Interviewer: What surface of the target does the binder cover?

Designer: A mostly helical face of a DUF2267 domain-containing protein from Agrobacterium, with exposed hydrophobic side chains bordered by loops and charged residues. The binder lays its second and third helices across it. Every structure and binding effect discussed here is computed, not measured.

Interviewer: The target sequence is MAALEKSQAGSRLMTVPEDYRNASDDFEAFLLDLRDISGLQTTHQCYTMLQGVFQVFRRRLDVADAARFVSKLPLLLGALFISDWDIAEPLRPFVQIDAMNREVKTLRHNHNVSVDDAIQCVSQALRRDMGELGLSEALRDLPPEASNFWSL

The binder starts as SKKKKLKKLKDALKKLKKEAKKYPDKSSFKKRIFSKFMKKLMKQFEKVFDYLKKKGDGGDDDDSDIEDALIALLELILKQIKKMLEIFNR

Computed backbone of the complex, before any changes:
């Protein structure tokens, strides 16, 4: 039984369900993927860009559609999506992607970091994290413009 | 009634806040990010709850679908806080 004193067997024998333990690891991995896709230098910058993209998308969904979308997101992405949400803000229409990317830049006004294709970068990171099927499932019952937002 | 449901949801948040206080903030990045998001979700619950109460003061039945959606959002927020506490305790 010499393996017991060497191994971190206590940690393995006291296993936690992998999906619970991995939730923060999955969020960190998402930000690292987003950094690599966007060319931003830090995960903090990726975090604030993600906030902006989620805010731009969220302001185009009514509450029921936003809740449906969130219910299909990984735990910490869903938490971020819900956070700092102005429920009273009037609904905005989906517009051309360049205009919505400019909205993302406007929301990052006090940050000295700019990416012209922020929505596309987050879309690619979401697909790597959730898979095509996972993202498609999150968008299933939403308006077709919501699917178009993430199409690239 | 919606009033009874709102009271139950608020009481549930109070219970979750007490549970969260049993686990002080941790220095590790993983535990700090969980604590940060739990605080944000609890704050968001309060904002949605207060917004829903203001709409209820009007007593207008035409707002029923919006109120139902806001109640569902409150339920979702509580569910996410509960999941995070379960992970935090593990």
């Amino acid at each position: 039984m010499a393996a017991l004193e060497k191994s971190q067997a206590g940690s393995r024998l006291m296993t936690v369900p992998e999906d619970y333990r991995n939730a923060s690891d999955d969020f960190e991995a998402f930000l690292l993927d987003l950094r690599d896709i966007s060319g931003l230098q830090t995960t903090h910058q990726c975090y604030t860009m993600l906030q902006g993209v989620f805010q731009v998308f969220r302001r185009r969904l009514d509450v029921a559609d936003a809740a449906r979308f969130v219910s299909k997101l990984p735990l910490l992405l869903g938490a971020l999506f819900i956070s700092d949400w102005d429920i009273a803000e009037p609904l905005r229409p989906f517009v051309q992607i360049d205009a919505m990317n400019r909205e993302v830049k406007t929301l990052r006004h006090n940050h000295n970091v700019s990416v012209d294709d922020a929505i596309q970068c987050v879309s690619q990171a979401l697909r790597r994290d959730m898979g095509e099927l996972g993202l498609s499932e999150a968008l299933r019952d939403l308006p077709p413009e919501a699917s178009n937002f993430w199409s690239l | 009634s919606k009033k009874k449901k709102l009271k139950k949801l608020k009481d549930a948040l109070k219970k979750l806040k007490k549970e969260a206080k049993k686990y002080p903030d941790k220095s590790s990045f993983k535990k700090r990010i969980f604590s940060k998001f739990m605080k944000k979700l609890m704050k968001q619950f309060e904002k949605v709850f207060d917004y829903l109460k203001k709409k209820g003061d009007g007593g207008d039945d035409d707002d029923s679908d919006i109120e139902d959606a806001l109640i569902a959002l409150l339920e979702l927020i509580l569910k996410q806080i509960k999941k995070m506490l379960e992970i935090f305790n593990r």

What happens with binder mutations L70I and L76V together?

Designer: Predicted affinity is about the same, so the starting design remains the reference. I70 keeps the contact with target V63 and adds target I87, while the shorter V76 loosens its hold on target A67, V70 and I82. A gain may offset a loss.

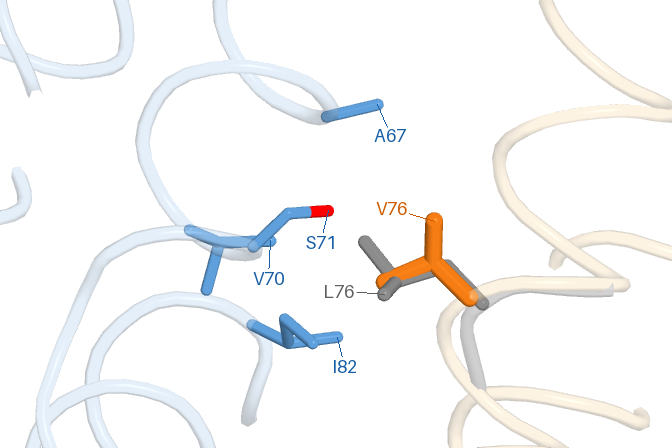
Binder L76V beside target A67, V70, S71 and I82, with the old side chain gray, the new one orange and target residues blue. The close-ups each come from a single predicted structure, whose polar contacts are dashed; the text goes by what most predictions agree on, which may be fewer bonds.

Interviewer: And F37L with L41F, in the second helix?

Designer: Predicted affinity is far lower, and both are dropped. In the reference, F37 rests against target F27, Y47, A79 and L80, and L41 against target A79 and I82. The mutant has no reliable placement. Shrinking one side chain and enlarging its neighbor probably spoils the fit, though either could be responsible.

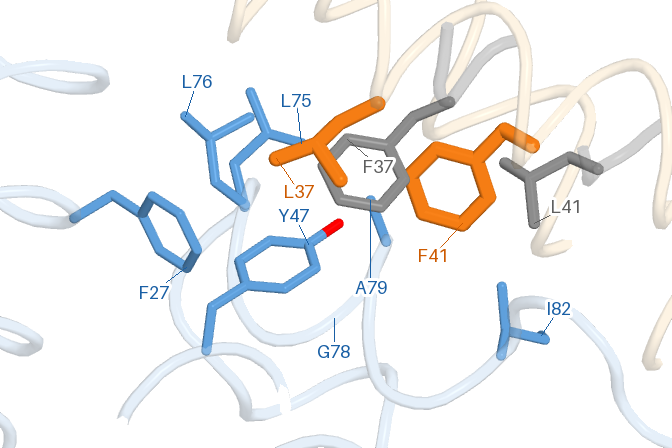
Binder F37L and L41F with target F27, Y47, L75, L76, G78, A79 and I82.

Interviewer: What about S27D and R90N, both in binder loops?

Designer: This mutant has higher predicted affinity and becomes the reference. Position 27 has no lasting target contact either way. R90 has none either, while N90 just brushes target V16 and D19. Such light contacts explain little, and neither mutation can take the credit alone.

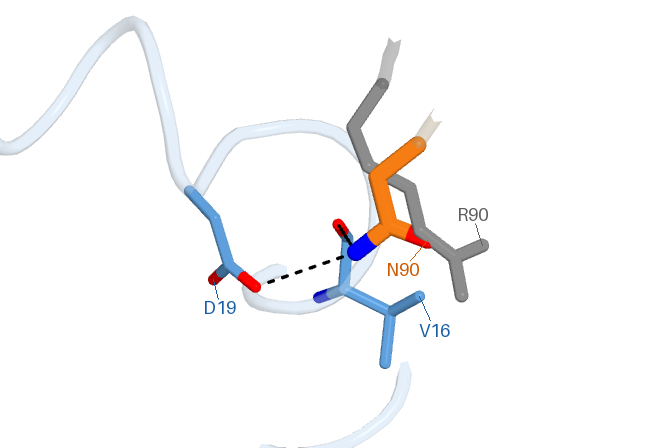
Binder R90N near target V16 and D19.

Interviewer: How does L41R fare?

Designer: Predicted affinity falls sharply, so leucine stays. Its contacts with target A79 and I82 give way to an uncertain binding position. Burying a charge against nonpolar side chains costs it its surrounding water, which is a likely reason.

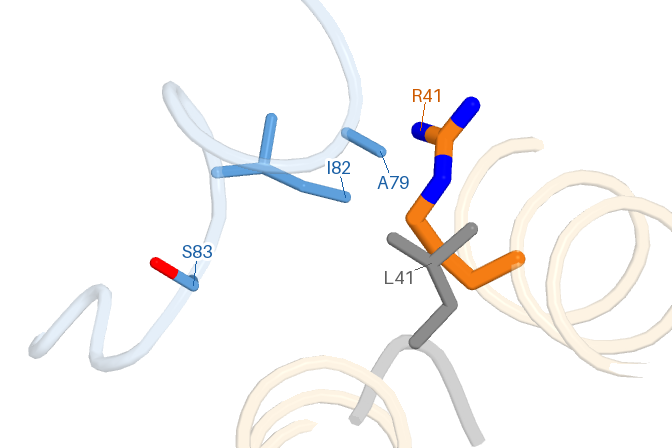
Binder L41R with target A79, I82 and S83.

Interviewer: And F34N?

Designer: Lower predicted affinity, and it is not kept. The phenylalanine lies against target Y20, A23, L75 and L76, whereas asparagine only grazes target S24 and L76. Binder M84 gains contact with target L76, but binder K31 loses target Y20. A polar amide may be a poor partner for this largely nonpolar patch.

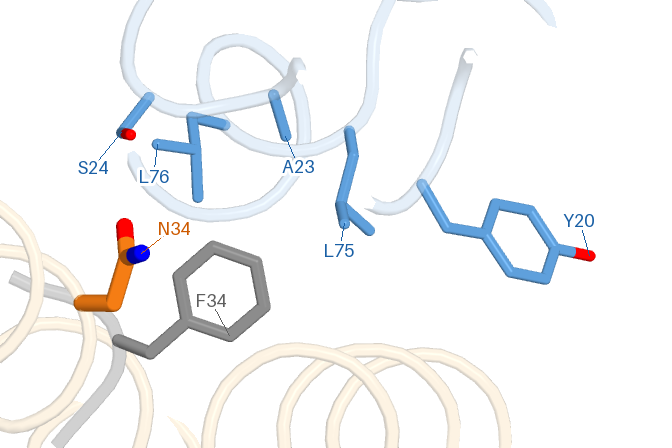
Binder F34N with target Y20, A23, S24, L75 and L76.

Interviewer: What does I33K do?

Designer: It lowers predicted affinity, leaving the reference as it is. Isoleucine lightly touches target E28 and L76, and lysine just reaches target F27. Binder F34 also loses target A23. Perhaps isoleucine supports the neighboring hydrophobic packing, but the contacts are too faint to be sure.

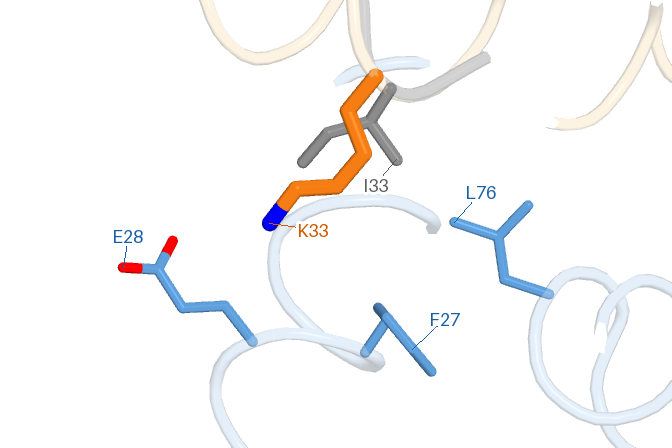
Binder I33K with target F27, E28 and L76.

Interviewer: And K40P?

Designer: Predicted affinity is lower, so lysine remains. K40 lies against target S83 and forms a salt bridge with target D84, while proline only skims S83. Binder F29 gains target Y20 and S24, but binder K30 loses target S24 and its salt bridge to target D25, and binder K31 loses target Y20. The missing charge pairs probably matter, and proline may also distort the helix.

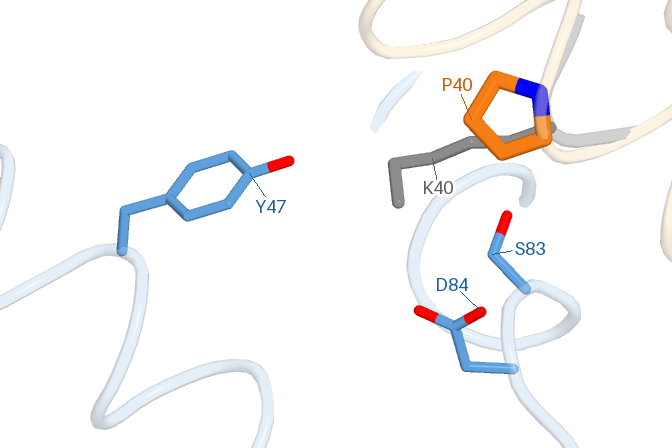
Binder K40P with target Y47, S83 and D84.

Interviewer: In the third helix, what about I77F?

Designer: A large drop in predicted affinity rules it out. Isoleucine sits against target I82, and with phenylalanine the complex cannot be modelled with confidence. Both are hydrophobic, so the ring's size or shape is the likelier problem.

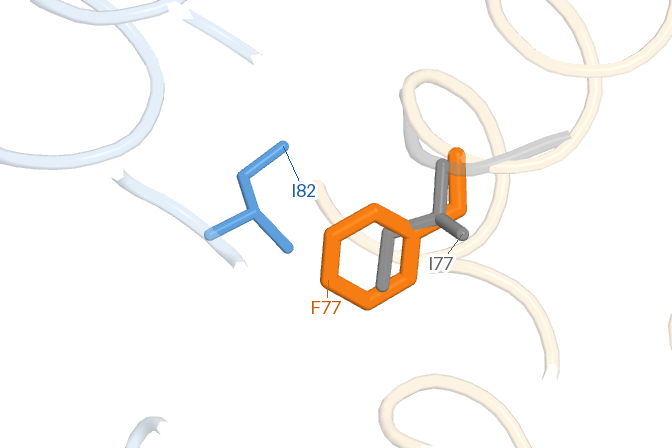
Binder I77F beside target I82, with the mutant laid onto the earlier design's pose.

Interviewer: What comes of L41K, Q44E and Q80L together?

Designer: Much lower predicted affinity, and none is carried forward. In the reference, L41 covers target A79 and I82, Q44 touches target I82 and W85 and hydrogen-bonds to the backbone of target D84 and W85, and Q80 makes glancing contacts around target L75. The mutant finds no dependable pose. Lysine echoes the charge of L41R, and glutamate lacks glutamine's hydrogen-bond donor, but their effects cannot be separated.

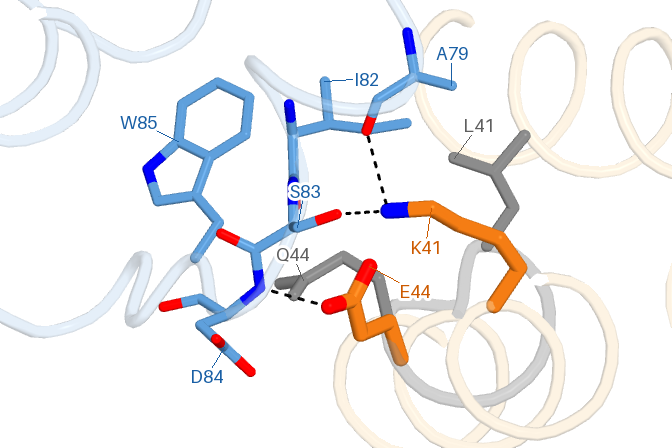
Binder Q44E and L41K with target A79, I82, S83, D84 and W85.

Interviewer: And K30R?

Designer: Predicted affinity hardly moves, and the reference keeps lysine. Arginine preserves the contact with target S24 and the salt bridge to target D25. It also approaches the like charge of target R21, and binder K31 loses target Y20, with no evident net cost.

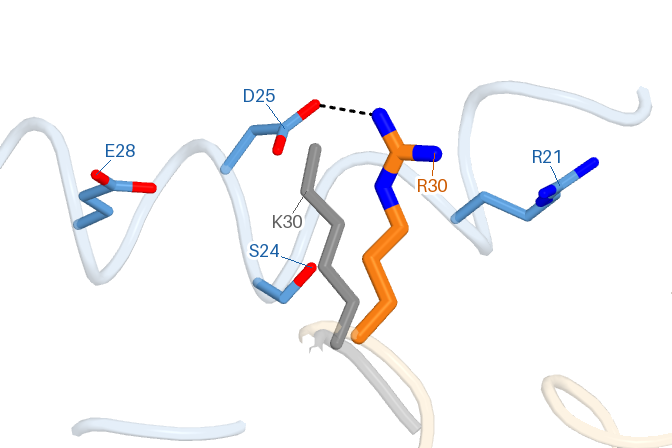
Binder K30R with target R21, S24, D25 and E28.

Interviewer: How about F29N with K40E?

Designer: The pair is set aside, with lower predicted affinity. N29 retains only a trace of phenylalanine's contact with target E28. E40 still meets target S83 but cannot form the salt bridge with target D84, although binder K36 gains a hydrogen bond to target Y47. Losing that bridge fits the proline result too, but this mutant does not isolate it.

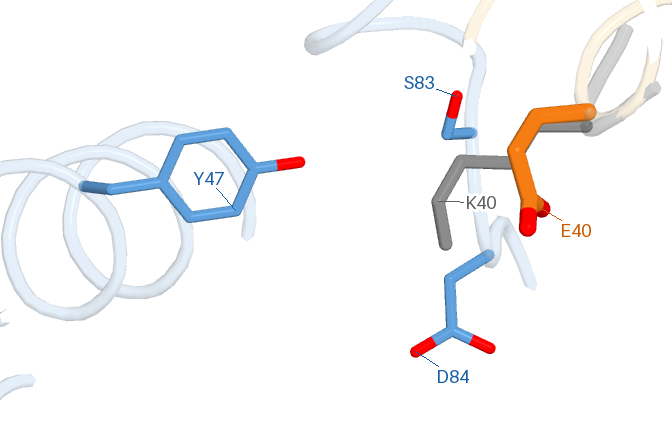
Binder K40E with target Y47, S83 and D84.

Interviewer: What about F29E, K36F and I66K?

Designer: Predicted affinity rises, and all three enter the reference. Position 29 gives up its contact with target E28, F36 skims target Y47 as lysine does, and K66 gains a faint touch on target I87. The contacts do not explain the gain, though they suggest the ring at 29 is dispensable.

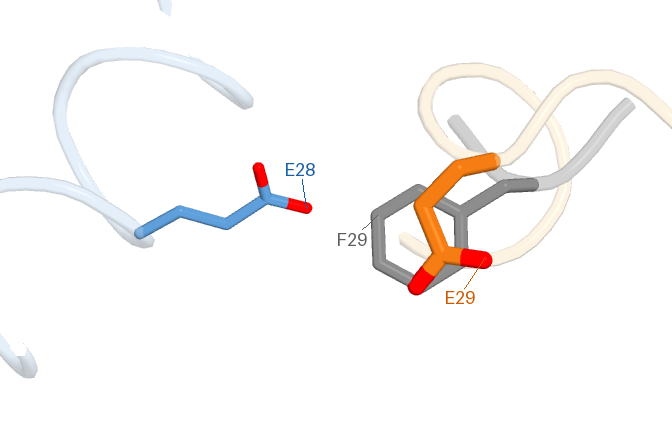
Binder F29E near target E28.

Interviewer: And binder L76V on its own?

Designer: Predicted affinity is lower, so leucine is retained. It fits against target A67, V70 and I82, while valine makes only light contact with those and target S71. Valine seems too short here. Its neutral showing alongside L70I may reflect compensation, or the different reference.

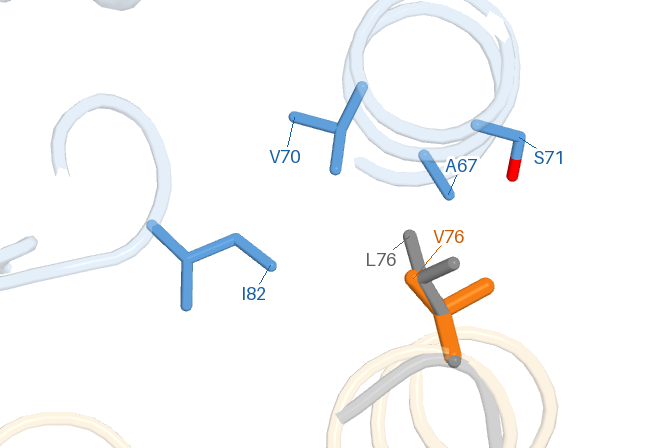
Binder L76V with target A67, V70, S71 and I82, the old binder laid onto the new pose.

Interviewer: What does Q80E do?

Designer: It leaves predicted affinity essentially unchanged and is not adopted. Glutamine rests on target L75, while glutamate grazes target V70, L75 and I82. The position appears to tolerate a charge of similar shape.

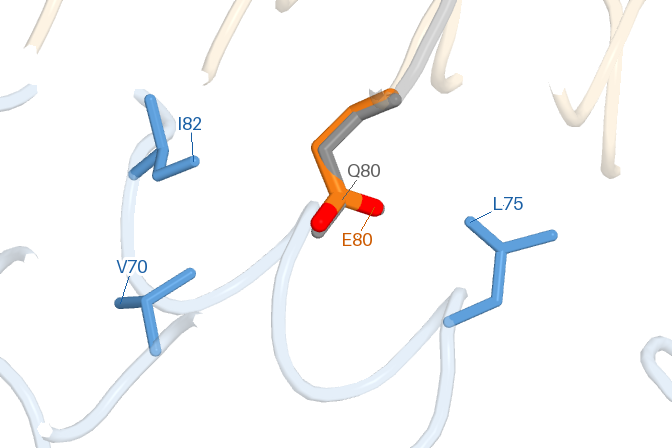
Binder Q80E with target V70, L75 and I82.

Interviewer: And F88L?

Designer: Predicted affinity is higher, making this the reference. Neither side chain has a steady target contact, so any effect is presumably indirect, perhaps through the binder's own packing.

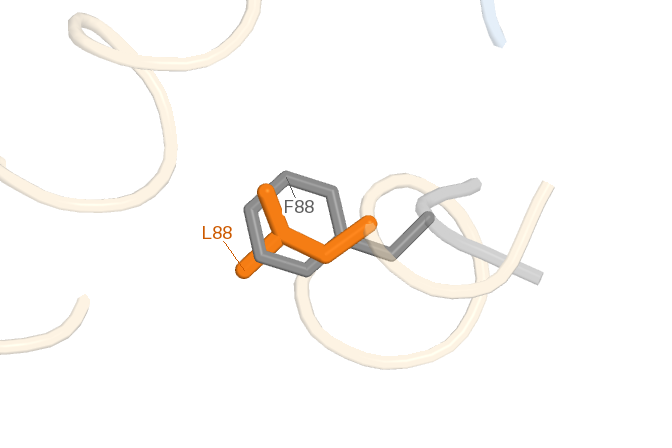
Binder F88L, with no target residue close enough to be drawn.

Interviewer: What happens with F34V?

Designer: It raises predicted affinity and joins the reference. Phenylalanine contacts target A23, S24 and L76, while valine only brushes the latter two. Elsewhere, binder K30, K83 and N90 gain contact with target D25, Y20 and V16 respectively, and binder L76 loses target I82. A smaller side chain may let the binder settle differently. Asparagine is small too, so staying nonpolar may matter, although the two are compared with different references.

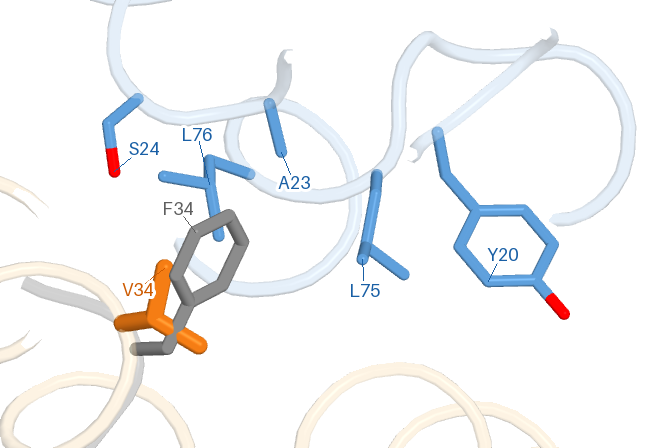
Binder F34V with target Y20, A23, S24, L75 and L76.

Interviewer: Which design is best overall?

Designer: That one, carrying S27D, F29E, F34V, K36F, I66K, F88L and R90N. Its interface is confidently modelled, and its predicted affinity is far higher than at the start. Its sequence is SKKKKLKKLKDALKKLKKEAKKYPDKDSEKKRIVSFFMKKLMKQFEKVFDYLKKKGDGGDDDDSDKEDALIALLELILKQIKKMLEILNN

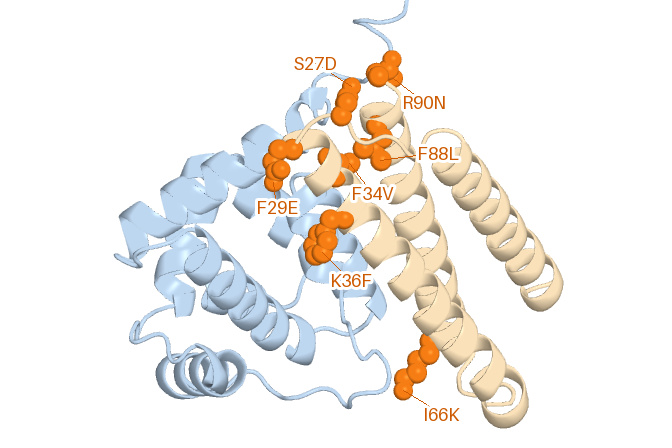
The final complex, with the target pale blue, the binder pale orange and side chains that differ from the start as orange spheres.

Interviewer: So what does this target want from a binder?

Designer: The predictions favor a closely fitted hydrophobic center: binder F37, L41 and I77 over the patch around target F27, A79 and I82, with binder L76 reaching target A67 and V70. Binder 33 does better as isoleucine than lysine, and 34 as a small nonpolar residue. At the rim, they favor positive side chains at binder 30 and 40, facing target D25 and D84. Binder Q44 hydrogen-bonds to the target backbone, and binder V48, Y51, A69, L70 and L73 cover the area around target V63, W85 and I87, though none of these is tested alone.

The changes to avoid, by these predictions, are a positive charge at binder 41, an aromatic ring at 77, shortening 76 on its own, asparagine at 34, and proline or probably glutamate at 40. The predicted gains all come from peripheral or noncontacting positions, with the center left intact.